Recognition of a DUF1508 protein by a nanobody

A site made of beta strands and their connecting loops poses a mixed chemical problem. Its backbone groups and charged side chains need partners when water is displaced, while the nonpolar side chains between them need a surface of matching shape. The target here, a DUF1508 domain-containing protein, presented such a site to a nanobody and its three binding loops, CDR1, CDR2 and CDR3.

Target sequence: MSGCYEISKAKDDQFRFVLKAGNGEIILTSELYKAKASAQTGISSVQKNSLDDSKFDRLEAKNGKAYFNLKAANHQIIGTSQMYASVASRDNGIESVKKNGPTENIKDLTHVES

Starting nanobody: EVQLVESGGGLVQAGGSLRLSCAASGSISDFIEIGWYRQAPGKQRVVVASIFRGRPPDYSNSVKGRFTISRDNAKNTVYLQMNSLKPEDTAVYYCWLFLSGGREYWGQGTQVTVSS

Predicted complex (target, then binder):
Amino acid sequence: MSGCYEISKAKDDQFRFVLKAGNGEIILTSELYKAKASAQTGISSVQKNSLDDSKFDRLEAKNGKAYFNLKAANHQIIGTSQMYASVASRDNGIESVKKNGPTENIKDLTHVES
Amino acid sequence: EVQLVESGGGLVQAGGSLRLSCAASGSISDFIEIGWYRQAPGKQRVVVASIFRGRPPDYSNSVKGRFTISRDNAKNTVYLQMNSLKPEDTAVYYCWLFLSGGREYWGQGTQVTVSS
Repeated sequence: MSGCYEISKAKDDQFRFVLKAGNGEIILTSELYKAKASAQTGISSVQKNSLDDSKFDRLEAKNGKAYFNLKAANHQIIGTSQMYASVASRDNGIESVKKNGPTENIKDLTHVES
Repeated sequence: EVQLVESGGGLVQAGGSLRLSCAASGSISDFIEIGWYRQAPGKQRVVVASIFRGRPPDYSNSVKGRFTISRDNAKNTVYLQMNSLKPEDTAVYYCWLFLSGGREYWGQGTQVTVSS
């Protein structure tokens, strides 16, 4: 199975999306958007930027675990990874986003209470 | 900037219960991971319970079945219900949040002391 975006409604009538790998694991989580259209544009931005290695910021959290951000061309963060126990696992996560990011499979959950 | 305010710690007899709260000053609805950690005297800070978005809560073996992590999105608050407390649960308990954009916050900690 290929990856899938899920767009959903968050608290305060805001929107977010996640990118899931084929196994259903969330590999990228967006910021909150005030409008659904903005979240949809965010998905388009991940689809375009996920293939470009230079758009991935490789980071370490204060708890010592690794993570990454995916950036748009203007350097704004368009998605944040889960936490990984190692740099190797984090780098595998980046490859997963590169593989799954181009998917056009989008599931709209905005009519389901979260 | 999110600030975390912890409460609910204190002195309790073995077998008792406490409920810890961690109130966030801003929205936590974009959380990636929420957790409670503890640090016993002379020990490293270790995870007690966590919630990763899209998965059921996870617990360390030492607290499984006795502790329950939960959250109230309307109040931007994370809870740790601690039942059947034992003296070995004595520690400083810390709330930890990881939000989208790489935003990470720790609480100041709240002391839990379980007497025999």

All structures and changes in binding described here were computed, not observed. Residues are numbered sequentially along each chain, without an antibody numbering scheme. Each candidate was made from, and compared with, the best design so far, called the parent.

Candidate 1. The first mutation was Gly101 to Pro in CDR3, and it lowered the predicted affinity. The glycine backbone had formed a hydrogen bond to target Thr80, whereas the proline variant could not be placed reliably on the target. Proline lacks an amide hydrogen and restricts the backbone, either of which could have disturbed that bond.

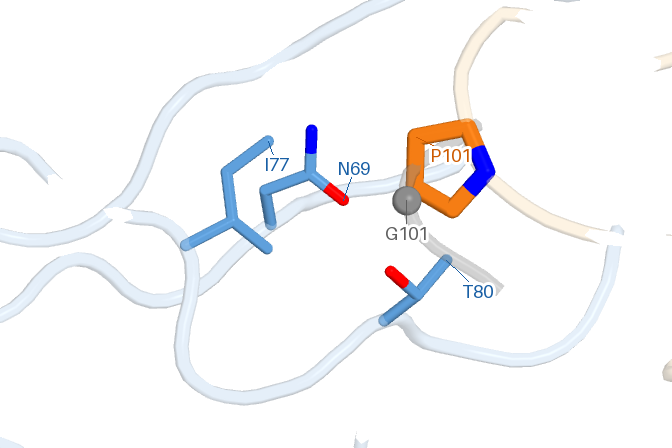
Gly101 to Pro near target Asn69, Ile77 and Thr80, with the old residue in gray, the new in orange and the target's residues in blue. Dashes in these pictures mark polar contacts in a single prediction; some don't hold up in repeat predictions, and the text doesn't count them.

Candidate 2. Following Ile32 to Thr in CDR1, computed affinity decreased sharply. The isoleucine had rested against target Thr29 and Thr80, and no dependable complex emerged without it. Threonine keeps the branched shape but is shorter and more polar, so the loss suggested a need for nonpolar bulk here.

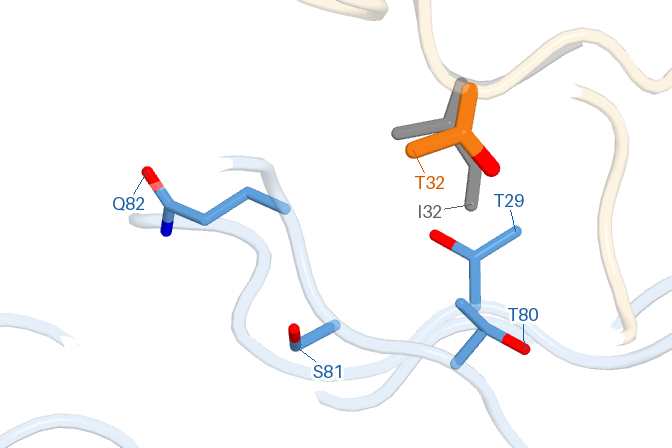
Ile32 to Thr beside target Thr29, Thr80, Ser81 and Gln82.

Candidate 3. Under Gly101 to Ser and Gly102 to Leu, both in CDR3, predicted affinity went far down. In the parent, Gly101 bonded to target Thr80, while Gly102 only grazed target Tyr67, Asn69 and Thr80. The new binding geometry was uncertain. Added side chains may have crowded the target or distorted a turn that needed glycine.

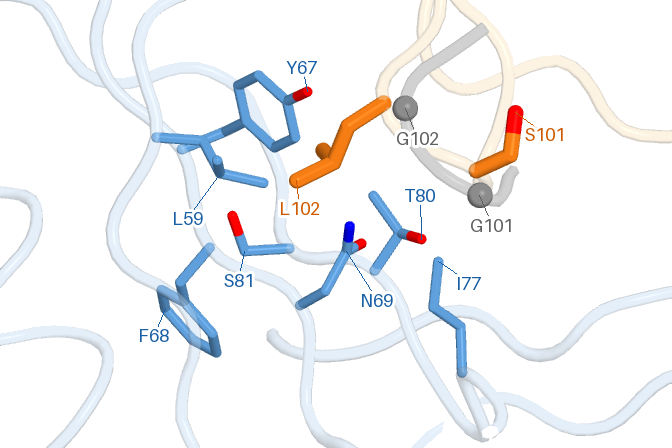
Gly101 to Ser and Gly102 to Leu, overlaid on the parent's pose, near target Tyr67, Asn69, Ile77 and Thr80.

Candidate 4. The effect of Gly102 to Ser alone was a large fall in modelled affinity, again without a trustworthy complex. Glycine's light contacts hardly explained so large a loss. More plausibly, it allowed CDR3 a backbone conformation or a close approach that even a small side chain hindered.

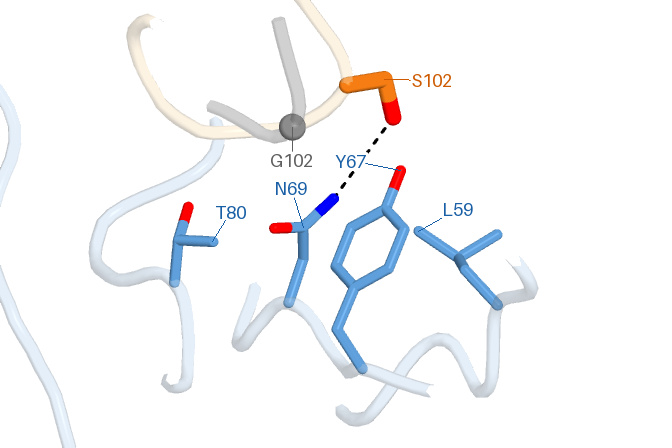
Gly102 to Ser with target Leu59, Tyr67, Asn69 and Thr80.

Candidate 5. Next came Ser29 to Asp in CDR1, which raised the predicted affinity. Aspartate kept serine's backbone hydrogen bond to target Arg16, added a bond to the backbone of target Lys11, and lay against target Ala10 and Leu32. Its carboxylate, a good hydrogen-bond acceptor, probably anchored the loop better. Elsewhere, binder Ile32, Glu33 and Ser100 gained contacts with target Gln82, Met83 and Thr29 respectively, while binder Trp96 left target Met83 and binder Phe98 left target Thr80. This candidate became the parent.

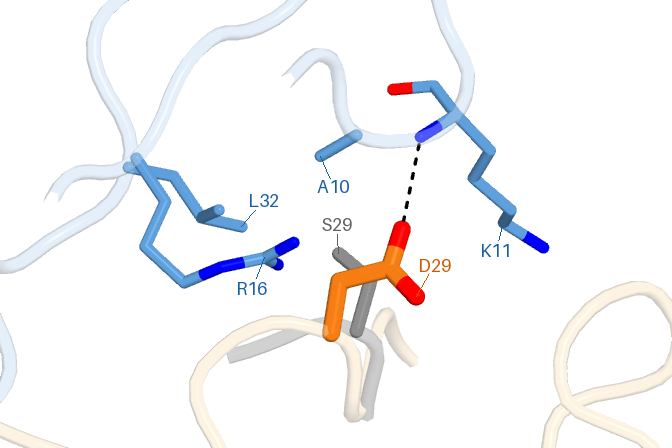
Ser29 to Asp among target Ala10, Lys11, Arg16 and Leu32.

Candidate 6. After Asp29 to Ser and Gly101 to Ala, expected affinity decreased greatly, and the nanobody's placement became doubtful. The reversion removed the carboxylate acquired near target Lys11, while alanine added a methyl group where the CDR3 backbone had met target Thr80. Both mutations may have contributed.

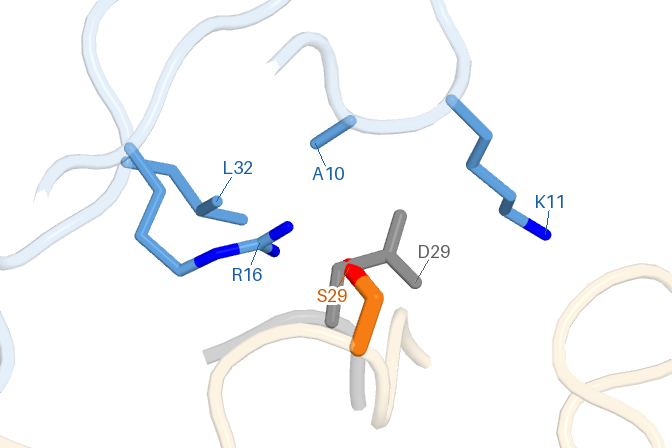
Asp29 to Ser, overlaid on the parent's pose, with target Ala10, Lys11, Arg16 and Leu32.

Candidate 7. With Asp30 to Gln and Ile32 to Leu in CDR1, computed affinity dropped steeply. Asp30 had touched target Leu32, and binder Ile32 had fitted against target Thr29, Thr80, Ser81 and Gln82. No reliable new contacts could be assigned. Leucine is as large as isoleucine but branches differently, so shape may have mattered, although the longer glutamine could equally have been responsible.

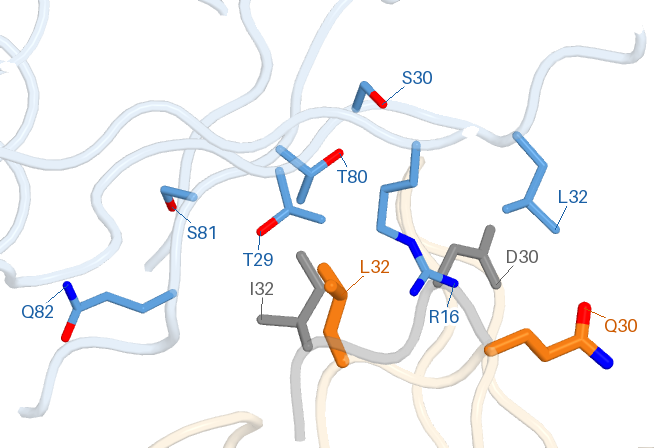
Asp30 to Gln and Ile32 to Leu near target Thr29, Leu32, Thr80 and Gln82.

Candidate 8. Pairing Ile32 to Leu with Ser100 to Glu in CDR3 greatly lowered the predicted affinity and left the binding mode unresolved. Ser100 had hydrogen-bonded to the target backbone at Thr29, Ser30 and Glu31. A glutamate there might have been too long, or been repelled by target Glu31. Since leucine was never tried alone, its share remained unknown.

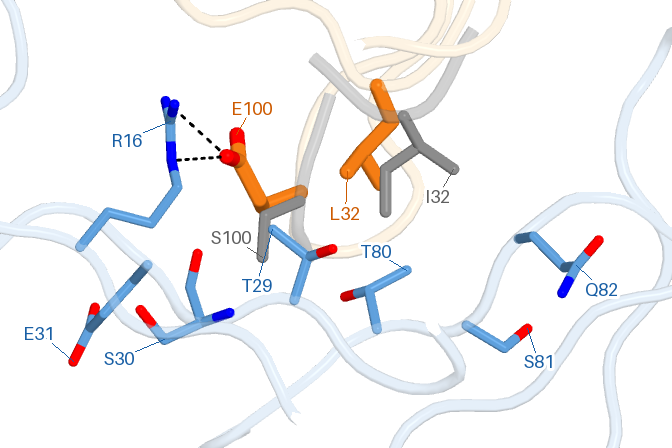
Ile32 to Leu and Ser100 to Glu near target Thr29, Ser30, Glu31 and Thr80.

Candidate 9. This candidate combined Glu33 to Gln in CDR1 with Arg55 to Asn in CDR2, and its modelled affinity was much lower. Two salt bridges disappeared, from binder Glu33 to target Lys65 and from binder Arg55 to target Glu25. Glutamine only brushed target Met83, where glutamate had packed, and asparagine made no lasting contact, losing arginine's hydrogen bond to target Gln82 too. Neutral amides apparently could not replace the charge pairs, though the two costs were not separated.

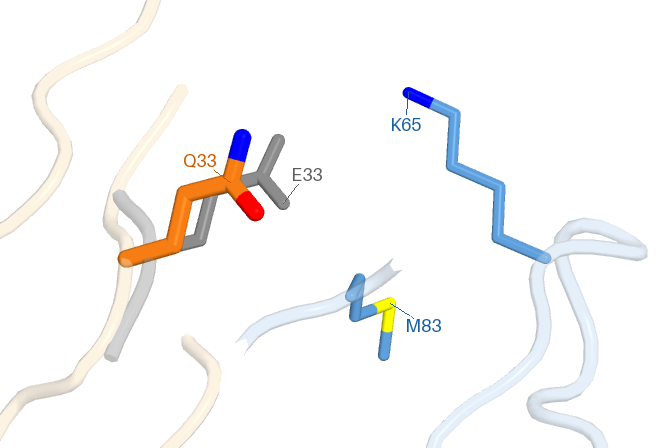
Glu33 to Gln beside target Lys65 and Met83.

Candidate 10. Predicted affinity decreased markedly following Arg55 to Trp in CDR2 and Phe98 to Ile in CDR3, and no convincing arrangement of the complex was found. Tryptophan could not supply arginine's charge to target Glu25, and isoleucine lacked the ring that had lain against target Tyr67 and Met83. Either loss might have sufficed.

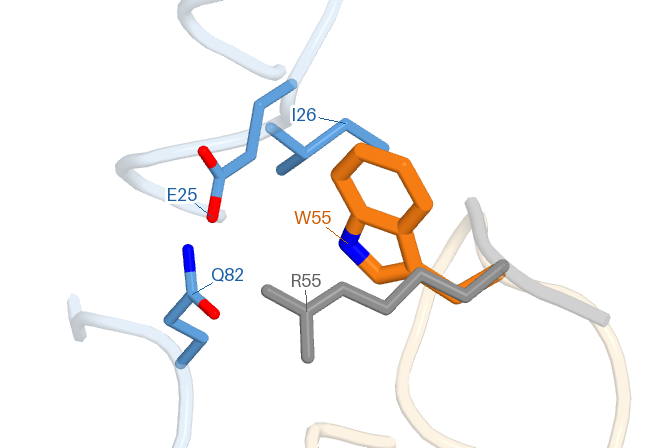
Arg55 to Trp, overlaid on the parent's pose, with target Glu25, Ile26 and Gln82.

Candidate 11. Under Asp30 to Thr and Ser100 to Thr, computed affinity went up. Binder residue 30 still touched target Leu32. Thr100 exchanged serine's bonds to the target backbone for packing against target Thr29 and Thr80 and a hydrogen bond to target Glu31. Its extra methyl group offered a plausible explanation, adding nonpolar surface while retaining a hydroxyl, but neither mutation was tested alone. Binder Ile32 also reached target Met83, and binder Phe98 reached target Ala61. Both mutations joined Asp29 in the new parent.

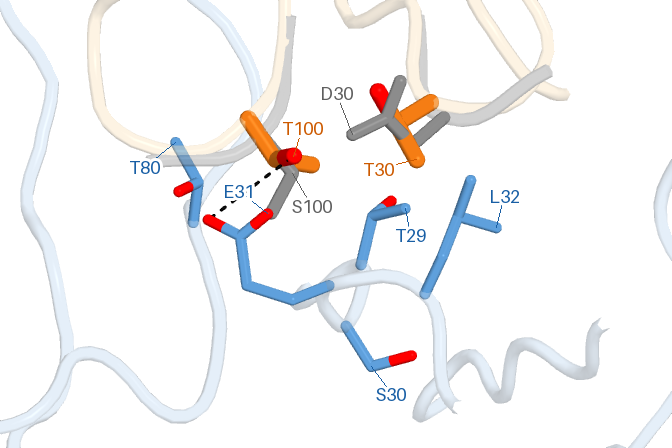
Asp30 to Thr and Ser100 to Thr with target Thr29, Ser30, Glu31, Leu32 and Thr80.

Candidate 12. Changing the same positions again, Thr30 to Ser and Thr100 to His, lowered the expected affinity. Serine preserved the contact with target Leu32. Histidine lay against target Ser30, Glu31, Ile77 and Gly79 and bonded to the Glu31 backbone, but gave up packing with the two target threonines. Binder Ile32 and Glu33 also lost target Met83, suggesting that the larger ring made its contacts at the expense of the surrounding fit.

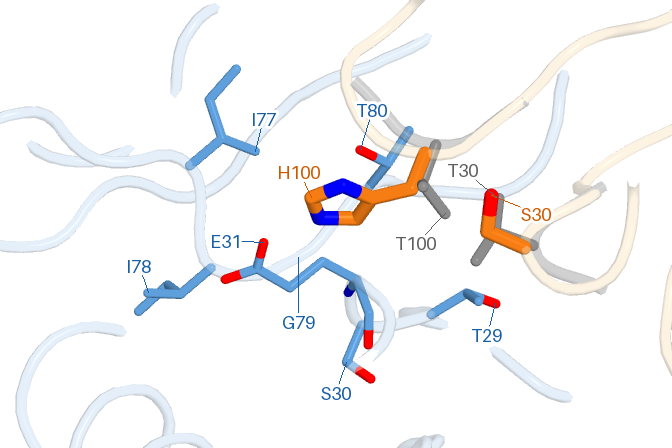
Thr30 to Ser and Thr100 to His with target Ser30, Glu31, Ile77 and Gly79.

Candidate 13. Gly101 to Ser was then tried alone, and predicted affinity was greatly reduced. A well-defined complex with a backbone bond to target Thr80 gave way to an uncertain one. Unlike proline, serine retains its amide hydrogen, so a need for glycine's small size or conformational freedom better explained both results.

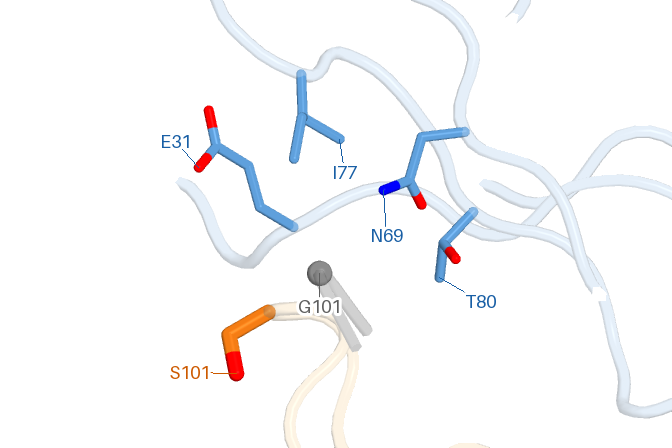
Gly101 to Ser near target Glu31, Asn69, Ile77 and Thr80.

Candidate 14. Following Glu33 to Ile in CDR1, modelled affinity decreased. Isoleucine maintained the packing against target Met83 but could not form the salt bridge to target Lys65, and neighboring binder Ile32 lost its own contact with that methionine. Nonpolar contact seemed a poor substitute for the charge.

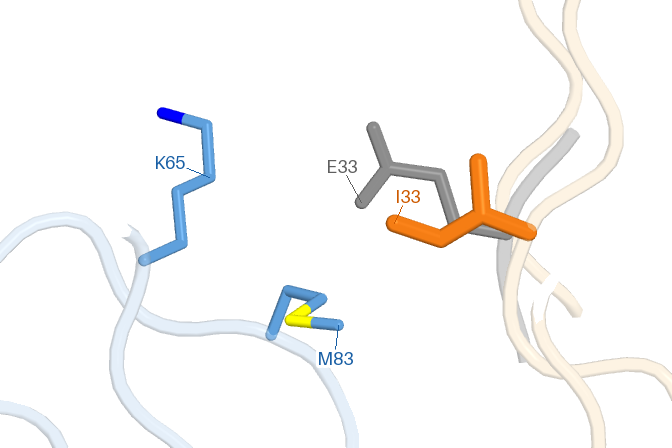
Glu33 to Ile beside target Lys65 and Met83.

Candidate 15. With Phe52 to Arg in CDR2, predicted affinity went up. In the parent, the phenyl ring had merely skimmed target Lys65, whereas arginine formed a hydrogen bond to target Gln82. A flexible donor probably suited this polar spot better than an underused ring. Binder Trp96 also regained target Met83 as binder Ile32 and Glu33 withdrew from it, and binder Glu104 gained a bond to the backbone of target Asn63. Arg52 was carried forward.

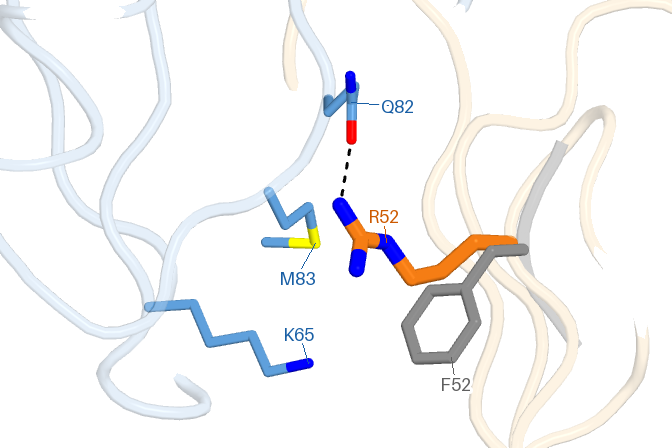
Phe52 to Arg with target Lys65, Gln82 and Met83.

Candidate 16. The result of Phe98 to Leu in CDR3 was a large loss of computed affinity. Phenylalanine had spanned target Ala61, Tyr67 and Met83, but leucine reached only the methionine. Renewed contacts from binder Ile32 and Glu33 to that residue did not compensate. Hydrophobicity alone therefore seemed insufficient without the reach and flat face of the ring.

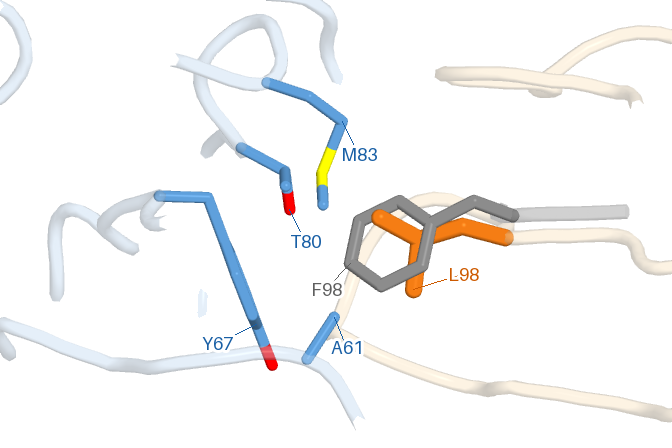
Phe98 to Leu among target Ala61, Tyr67, Thr80 and Met83.

Candidate 17. Ser27 to Arg and Thr30 to Asp were made together in CDR1, and predicted affinity was raised. Serine had made no persistent contact, whereas arginine lay along target Lys11 and Leu32 and hydrogen-bonded to target Gln14 and the Lys11 backbone. The restored Asp30 kept contact with target Leu32 but lacked threonine's contact with target Glu31. Some other contacts lapsed, including that of binder Thr100 with target Thr80. Arginine's long reach was the likelier source of the gain, although it was not isolated. Both mutations were kept.

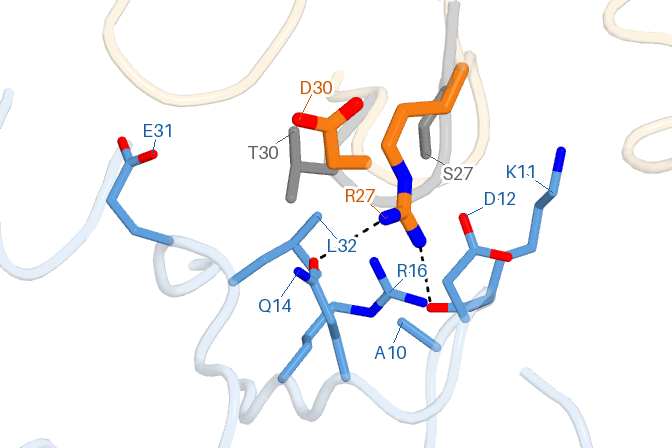
Ser27 to Arg and Thr30 to Asp near target Lys11, Gln14, Glu31 and Leu32.

Candidate 17 was the best design overall, with a confidently modelled interface and a predicted affinity far above that of the starting nanobody. It carried Ser27 to Arg, Ser29 to Asp, Phe52 to Arg and Ser100 to Thr.

Final nanobody: EVQLVESGGGLVQAGGSLRLSCAASGRIDDFIEIGWYRQAPGKQRVVVASIRRGRPPDYSNSVKGRFTISRDNAKNTVYLQMNSLKPEDTAVYYCWLFLTGGREYWGQGTQVTVSS

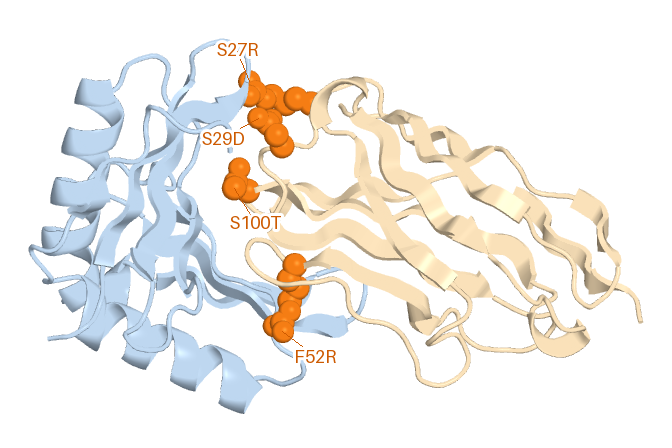
The final complex, with the target in pale blue, the nanobody in pale orange and side chains that differ from the start as orange spheres.

For this target, the predictions favored closely fitted packing supported by polar contacts. On the binder, packing called for isoleucine at 32 against target Thr29, Thr80 and Gln82, an aromatic ring at 98 across target Ala61, Tyr67 and Met83, and a small hydroxyl-bearing residue at 100. The favored polar groups were aspartate at 29 and probably arginine at 27 near target Lys11, arginine at 52 for target Gln82, and charges at 33 and 55 opposite to those of target Lys65 and Glu25. Binder position 30 accepted aspartate or threonine, while binder Trp96 and Glu104 made contacts that no mutation tested.

The predictions disfavored replacing either binder glycine at 101 and 102, removing the salt bridges, putting a smaller polar residue at 32 or exchanging the ring at 98 for an aliphatic chain. Larger residues at 100 also appeared unfavorable, though they were tried only alongside other mutations.